# Tuning a nanobody against BH0679

The starting design was a 125-residue nanobody, modelled against the BH0679 protein of Halalkalibacterium halodurans. All structures and outcomes here were predicted by computer, and none was checked by experiment.

Target sequence: MGVTYQVEMNAAIETVFRYVSEEDLMREWQCGFMENIYFHKLEGMKRKGATFVQRIHNGRKVEEYAGEIIAFHRPSFYGVRLESDYLTMEIFYRLIETEAGGTIVHFECIPTFNNWYTKAIRPFLHQSLRTMGRKQLEALKACLEQQWQGMPLESRV

Starting nanobody: QVQLVESGGGVVQPGRSLRLSCAASGSISDIIIMGWYRQAPGKQRELVASIFIPTGVTNYADSVKGRFTISRDNSKNTMYLQMNSLKPEDTAVYYCYAWTMKLFTLVSLTPYDYWGQGTQVTVSS

Predicted complex (target, then binder):
Amino acid sequence: MGVTYQVEMNAAIETVFRYVSEEDLMREWQCGFMENIYFHKLEGMKRKGATFVQRIHNGRKVEEYAGEIIAFHRPSFYGVRLESDYLTMEIFYRLIETEAGGTIVHFECIPTFNNWYTKAIRPFLHQSLRTMGRKQLEALKACLEQQWQGMPLESRV
Amino acid sequence: QVQLVESGGGVVQPGRSLRLSCAASGSISDIIIMGWYRQAPGKQRELVASIFIPTGVTNYADSVKGRFTISRDNSKNTMYLQMNSLKPEDTAVYYCYAWTMKLFTLVSLTPYDYWGQGTQVTVSS
Repeated sequence: MGVTYQVEMNAAIETVFRYVSEEDLMREWQCGFMENIYFHKLEGMKRKGATFVQRIHNGRKVEEYAGEIIAFHRPSFYGVRLESDYLTMEIFYRLIETEAGGTIVHFECIPTFNNWYTKAIRPFLHQSLRTMGRKQLEALKACLEQQWQGMPLESRV
Repeated sequence: QVQLVESGGGVVQPGRSLRLSCAASGSISDIIIMGWYRQAPGKQRELVASIFIPTGVTNYADSVKGRFTISRDNSKNTMYLQMNSLKPEDTAVYYCYAWTMKLFTLVSLTPYDYWGQGTQVTVSS
């Protein structure tokens, strides 16, 4: 069962796409995110099927998660799969340009719980994921709208 | 970060009762399991009783079934172990235990164990 959230941002679709898909820009808004280390760096281009290790600080230590890009369609669709001992998470960003030059972000995260006790507490974890997803998307919105103050929306690329 | 504080231990004669208490503080909303472990001299730490918080389901070691009862108050900040019909074999240090599962990011779901300092229960004539 997926968790969804939708928010409109006063930022151009290309800018939003970069902020959800490029590590240097993700670092500006994603809590705990440190880096992705790609095994396919020599090919020079992100695409569906690219694999990486994501490094995250969880408040106590750095953890590493296996990752894969599972959707990459600039400027409108980006998705990743991240794997840990306790869950596998698929995260999708679907972007729609508004007539005013802003962006509607359709966020979705789909967890798979890997053991009996995480399955047993699924309703609690699902609520926590909804709260976390909302907070992350609102942080992205705040980041983009604060950094682009004073620039016309159509020029924010 | 959960802090656990036990109380209620002591020395009693066989057949008597004691009630242990464990006050929890800090990030108590993250607690999924609370319980009691005990460790007798020269033995491994063993589960005595536990509560699975989301459902209230309890679990007991076979050696204490029918004699011990685990419970929580309505505030859910304090857990109790009622120990009836105590035997010399129940002599041990009793530890309050909490197991948490916390989501730090969309993928970082991490368990943590927390232990109290322990309280001595001695059953002797």

Residues are numbered sequentially along each chain, not by an antibody scheme. Most of the interface came from the nanobody's long third binding loop, CDR3, whose residues 103 to 112 lay against the target's strands, loops and helices. Nearby, binder Ile32 in CDR1, Phe52 and Pro54 in CDR2, and Trp99 and Met101 in CDR3 met a helical stretch of the target running from Tyr117 to Phe124. Each design below was compared with the parent sequence, meaning the best one up to that point.

1. The first design changed binder leucine 106 to serine, valine 107 to glutamate and leucine 109 to phenylalanine. Leu106 had rested on target Ile91, Phe107 and Met132, Val107 on Tyr65 and Leu82, and Leu109 on Tyr86, Leu87 and Leu125. For predicted binding, the combination was very harmful. No reliable pose emerged. Polar side chains on a greasy surface were a plausible cause, though the three mutations could not be separated.

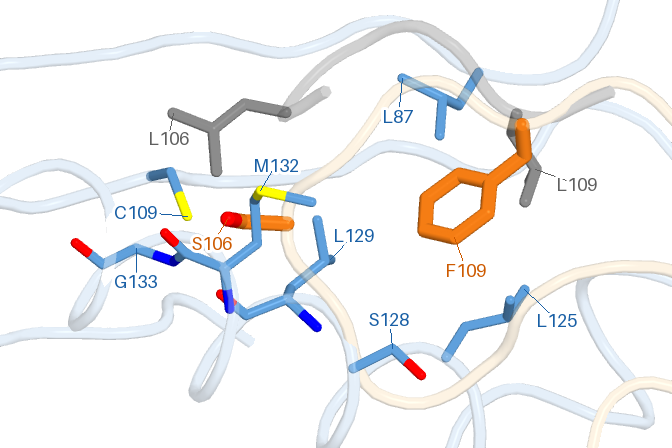
Leucine 106 to serine and leucine 109 to phenylalanine, overlaid on the earlier pose, with old side chains gray, new ones orange and target residues, including Leu87, Leu125 and Met132, blue. Dashes in these pictures mark polar contacts in a single prediction; the text goes by what most predictions agree on, which may be fewer bonds.

2. Binder Leu103 lay against target Ser128 and Leu129, on a helix. The leucine 103 to arginine variant brought neither gain nor loss in predicted binding and was not kept. Arginine retained both contacts, reached target Met132, and hydrogen-bonded to Ser128 and the backbone of Leu125. Its long stem probably stood in for leucine, while the new bonds may only have repaid the cost of shedding water.

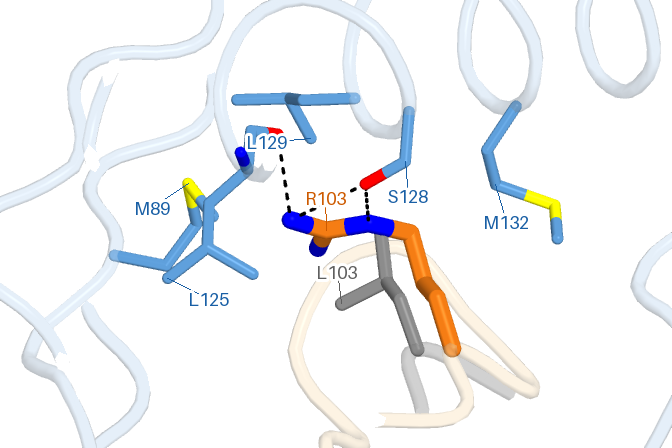
Leucine 103 to arginine, beside target Leu125, Ser128, Leu129 and Met132.

3. Four binder mutations came together: isoleucine 32 to valine, valine 107 to isoleucine, proline 111 to phenylalanine and tyrosine 112 to aspartate. On the target, Ile32 had touched Ile121 and Phe124, Val107 had met Tyr65 and Leu82, Pro111 had leaned on Tyr86, and Tyr112 on Arg60. With these in place, predicted binding was stronger, and this became the parent sequence. Ile107 additionally reached target Glu83, Ser84 and Leu87, Phe111 spanned Tyr86 and Tyr117, and Asp112 formed a salt bridge with Arg60, while Val32 kept only Phe124. Fuller packing and charge pairing may both have helped.

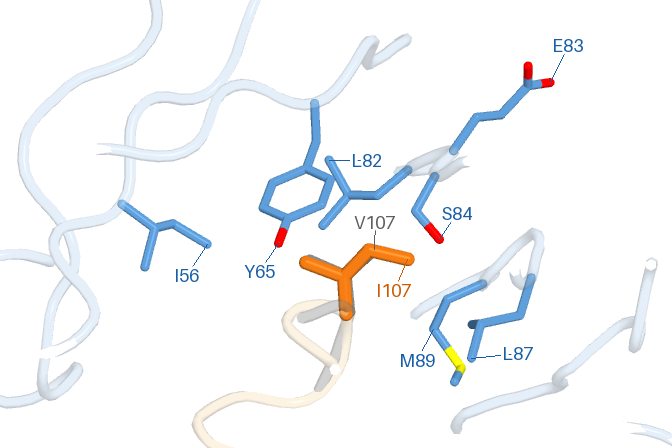
Valine 107 to isoleucine, among target Tyr65, Leu82, Glu83, Ser84 and Leu87.

4. Next came binder phenylalanine 111 to leucine, replacing the ring that touched target Tyr86 and Tyr117. As I read the prediction, this was a non-event for binding, and the parent sequence stayed. Leucine held Tyr86 but let go of Tyr117, suggesting that a smaller hydrophobic group sufficed.

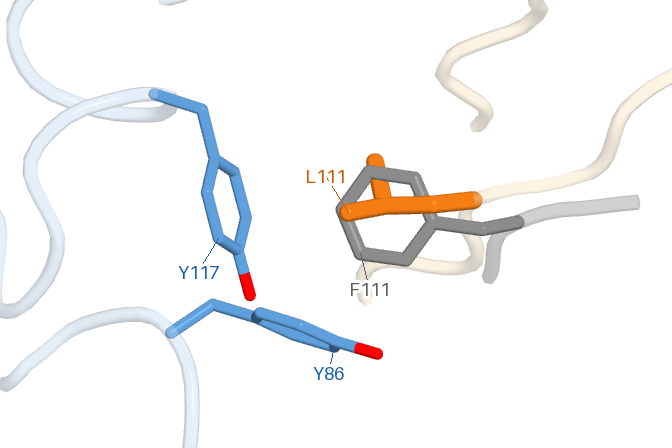
Phenylalanine 111 to leucine, with target Tyr86 and Tyr117.

5. This design changed binder serine 29 to alanine, threonine 105 to arginine and aspartate 112 to serine. Ser29, in CDR1, had only grazed target Phe124, Thr105 had sat on Ile56, and Asp112 had paired with Arg60. The modelled interface looked far worse than that of the parent sequence. The nanobody could not be placed with confidence. Losing the salt bridge, crowding in a long charged residue, or both could have been responsible.

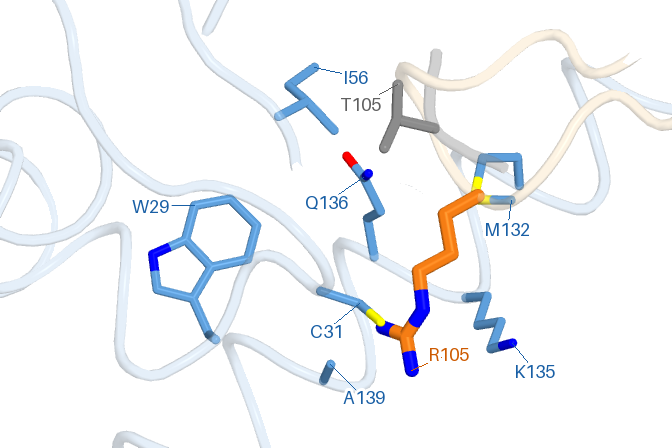
Threonine 105 to arginine, overlaid on the earlier pose near target Trp29, Ile56, Met132 and Gln136.

6. A run of CDR3 changed at once: leucine 106 to tyrosine, isoleucine 107 to leucine, serine 108 to alanine and leucine 109 to lysine. The hydrophobic residues had covered target Ile91, Leu82, Leu125 and their neighbors, while Ser108 had hydrogen-bonded to target Glu63 and Tyr65. For binding, the set was predicted to be severely damaging. It gave no trustworthy pose. A bulkier residue, lost hydrogen bonds and a charge facing target leucines were all possible causes.

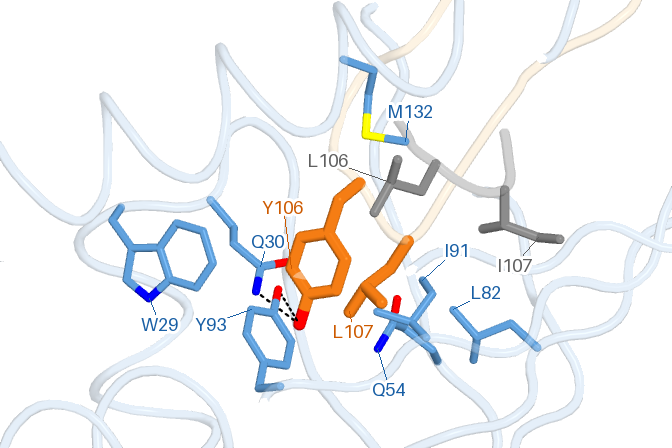
Leucine 106 to tyrosine and isoleucine 107 to leucine, near target Leu82, Ile91, Tyr93 and Met132.

7. Binder Ile107 nestled against target Tyr65, Leu82, Glu83, Ser84 and Leu87. The isoleucine 107 to phenylalanine variant was predicted to bind worse and was dropped. Its placement was uncertain. Since both residues are hydrophobic, the trouble probably lay in the size and rigid shape of the ring.

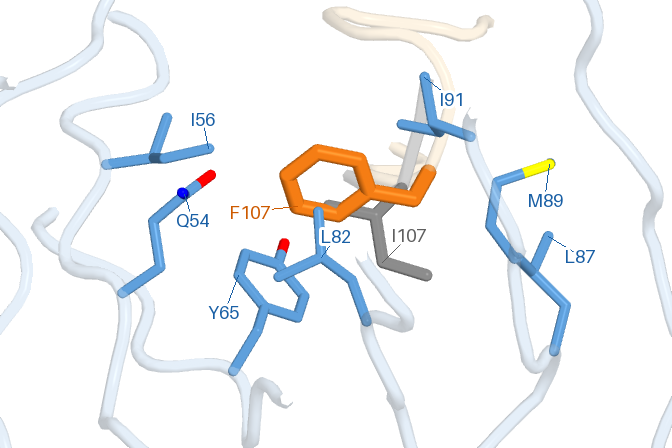
Isoleucine 107 to phenylalanine, among target Ile56, Tyr65, Leu82 and Leu87.

8. Binder phenylalanine 111 to tyrosine added a hydroxyl to the ring lying on target Tyr86 and Tyr117. With it in place, modelled binding was weaker than for the parent sequence. The residue left both tyrosines and made a backbone hydrogen bond to target Arg60, while binder Leu109 lost target Leu87. Accommodating the hydroxyl may have shifted the loop.

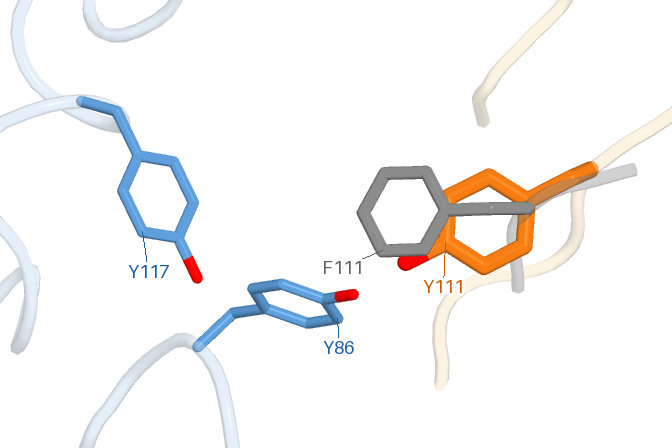
Phenylalanine 111 to tyrosine, with target Tyr86 and Tyr117.

9. Binder methionine 101 to alanine shortened a side chain that had touched target Ile121, Phe124 and Leu125. To my eye, this was a gain for predicted binding, and it entered the parent sequence. Alanine touched only Phe124, so the contacts did not explain the improvement. Perhaps the long, flexible methionine had been costly to fit against the helix.

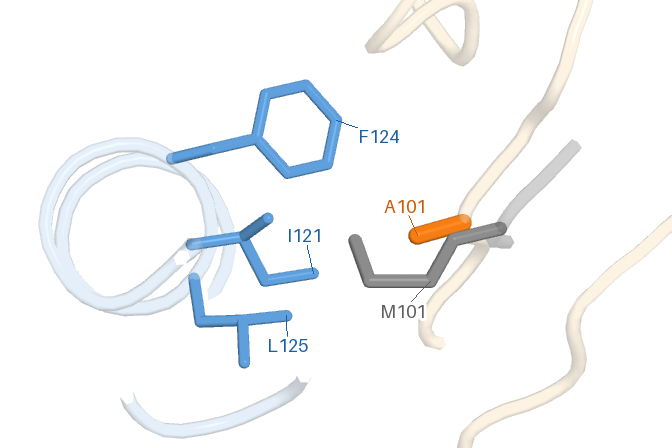
Methionine 101 to alanine, facing target Ile121, Phe124 and Leu125.

10. Binder isoleucine 107 to arginine altered the residue seated among target Tyr65, Leu82 and Leu87. The computed interface came out far worse than that of the parent sequence. There was no dependable pose to inspect, but burying a charge in these mostly nonpolar surroundings was probably expensive.

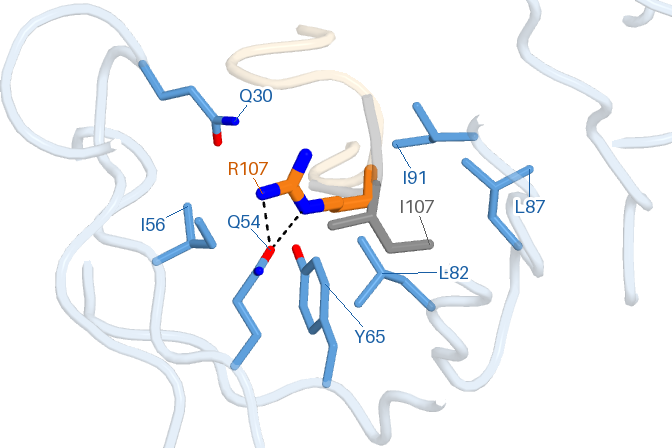
Isoleucine 107 to arginine, near target Gln54, Tyr65, Leu82 and Leu87.

11. This design combined binder phenylalanine 104 to isoleucine, isoleucine 107 to valine and phenylalanine 111 to tyrosine. Phe104 had touched target Cys31, His57 and Asn58, Ile107 the patch around Leu82, and Phe111 both Tyr86 and Tyr117. For expected binding, the trio was harmful. Ile104 kept only target Asn58, Val107 traded Glu83, Ser84 and Leu87 for Met89, and Tyr111 lost Tyr86. Thinner packing was a likely cause, and the tyrosine had already hurt on its own in design 8.

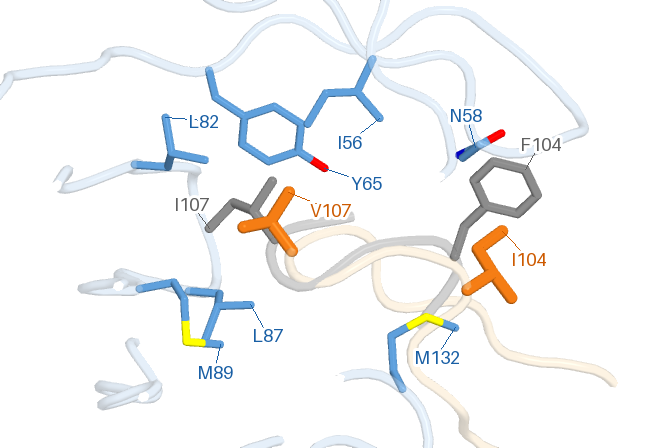
Isoleucine 107 to valine and phenylalanine 104 to isoleucine, with target Asn58, Tyr65, Leu82 and Met89.

12. Binder phenylalanine 111 to leucine returned, now alongside Ala101, with the old ring still on target Tyr86 and Tyr117. The variant was predicted to bind no better and no worse, so phenylalanine stayed. This time leucine reached both tyrosines, again suggesting that nonpolar contact mattered more than aromaticity.

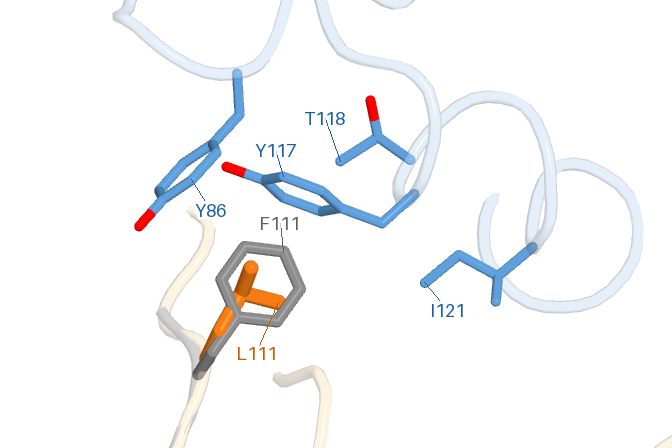
Phenylalanine 111 to leucine, beside target Tyr86, Tyr117 and Ile121.

13. The next mutations were binder proline 54 to aspartate, tryptophan 99 to arginine and phenylalanine 104 to valine. Pro54 had just brushed target Phe124, Trp99 had rested on Ile121, and Phe104 on Cys31, His57 and Asn58. With all three in place, predicted binding was stronger, giving a new parent sequence. Asp54 met target Pro123 and hydrogen-bonded to the Phe124 backbone, Arg99 hydrogen-bonded to Tyr117, and Val104 kept Asn58. Binder Ile33 and Phe52 also gained contact with target Tyr117, and Phe52 with Trp116. A closer fit along that helix may have driven the gain, though no single mutation could be credited.

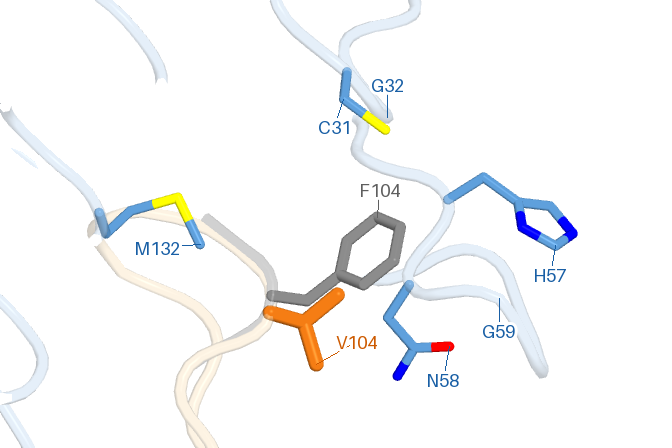
Phenylalanine 104 to valine, near target Cys31, His57 and Asn58.

14. Binder isoleucine 107 to arginine was tried in this new parent sequence, where isoleucine still contacted target Tyr65, Leu82, Glu83, Ser84 and Leu87. I read the result as a loss for predicted binding. Arginine kept Tyr65 and Leu82, touched target Ile56 and hydrogen-bonded to Gln54, but left the rest of the patch, and binder Leu106 lost target Ile91. New hydrogen bonds along the loop apparently could not replace that packing.

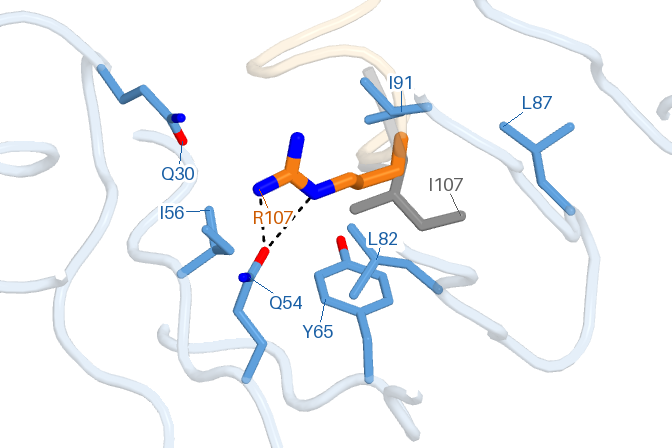
Isoleucine 107 to arginine, with target Gln54, Ile56, Tyr65 and Leu82.

15. Binder isoleucine 107 to lysine put a different side chain on the same patch around target Leu82. The predicted interface was likely worse than that of the parent sequence. Lysine also reached target Gln54 and gave up Glu83, Ser84 and Leu87, while binder Ser108 lost its hydrogen bond to target Tyr65. Both long, charged residues seemed to rearrange the loop in reaching a polar partner.

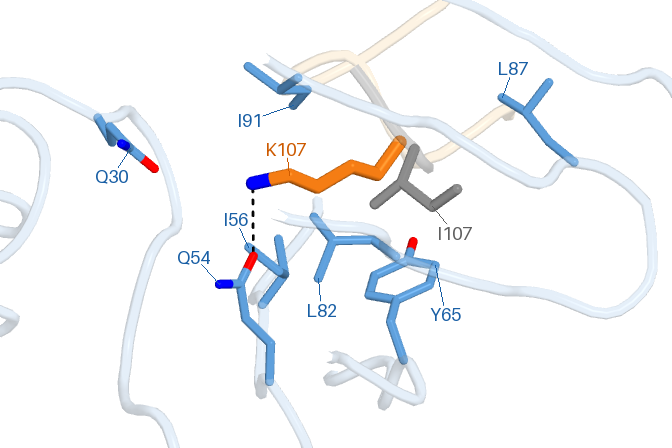
Isoleucine 107 to lysine, with target Gln54, Ile56, Tyr65 and Leu82.

16. In CDR1, isoleucine 33 to glutamine replaced a residue that leaned on target Tyr117. For predicted binding, the mutation was beneficial, and it was kept. Glutamine preserved the contact and added a hydrogen bond to Tyr117, while binder Arg99 lost its own. The amide may have been the better-placed partner for a tyrosine, which offers both a ring and a hydroxyl.

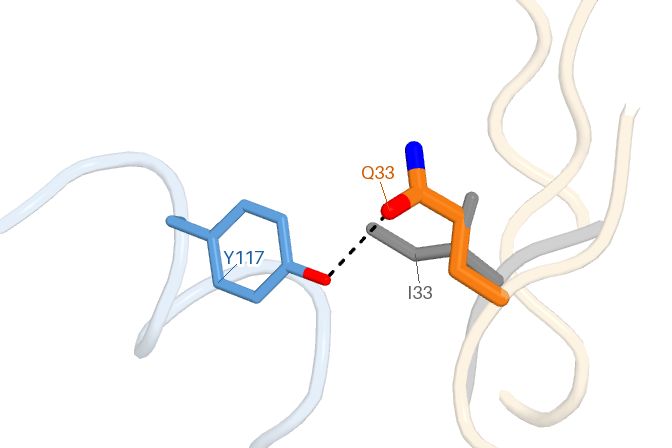
Isoleucine 33 to glutamine, beside target Tyr117.

Design 16 was the best overall, with a confidently modelled interface and far better predicted binding than the start. It carried Val32, Ile107, Phe111 and Asp112 from design 3, Ala101 from design 9, Asp54, Arg99 and Val104 from design 13, and its own Gln33.

Final nanobody: QVQLVESGGGVVQPGRSLRLSCAASGSISDIVQMGWYRQAPGKQRELVASIFIDTGVTNYADSVKGRFTISRDNSKNTMYLQMNSLKPEDTAVYYCYARTAKLVTLISLTFDDYWGQGTQVTVSS

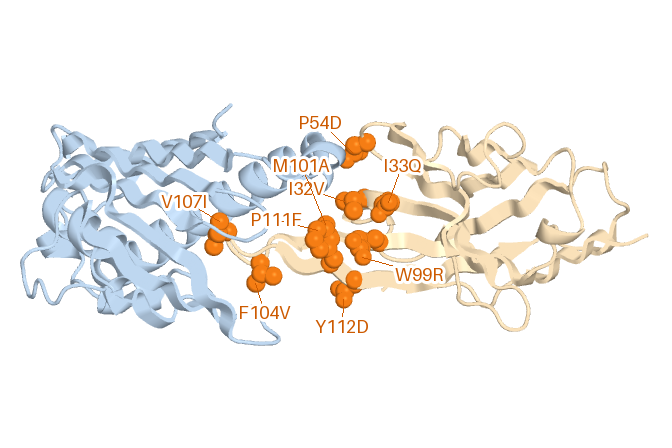
The final complex, with the target pale blue, the binder pale orange and side chains that differ from the start as orange spheres.

Against this target, the predictions favored a hydrophobic CDR3 core: binder Leu106 on target Ile91, Phe107 and Met132, Ile107 on Tyr65, Leu82 and Leu87, and Leu109 on Tyr86 and Leu125. The evidence was firmest for Ile107, since the two leucines changed only in groups. Binder position 111 accepted phenylalanine or leucine against target Tyr86. Polar contacts accompanied this core, with binder Ser108 hydrogen-bonding to target Tyr65 and Asp112 pairing with Arg60.

Along the target helix from Trp116 to Phe124, the predictions favored a small alanine at binder position 101 and a hydrogen-bonding glutamine at 33, with Phe52 and Asp54 also making contact. They argued against a charge or an aromatic ring at binder position 107, tyrosine at 111, and combinations that brought charged residues into positions 105 to 109. Extra hydrogen bonds did not improve predicted binding when they came at the expense of the core's packing.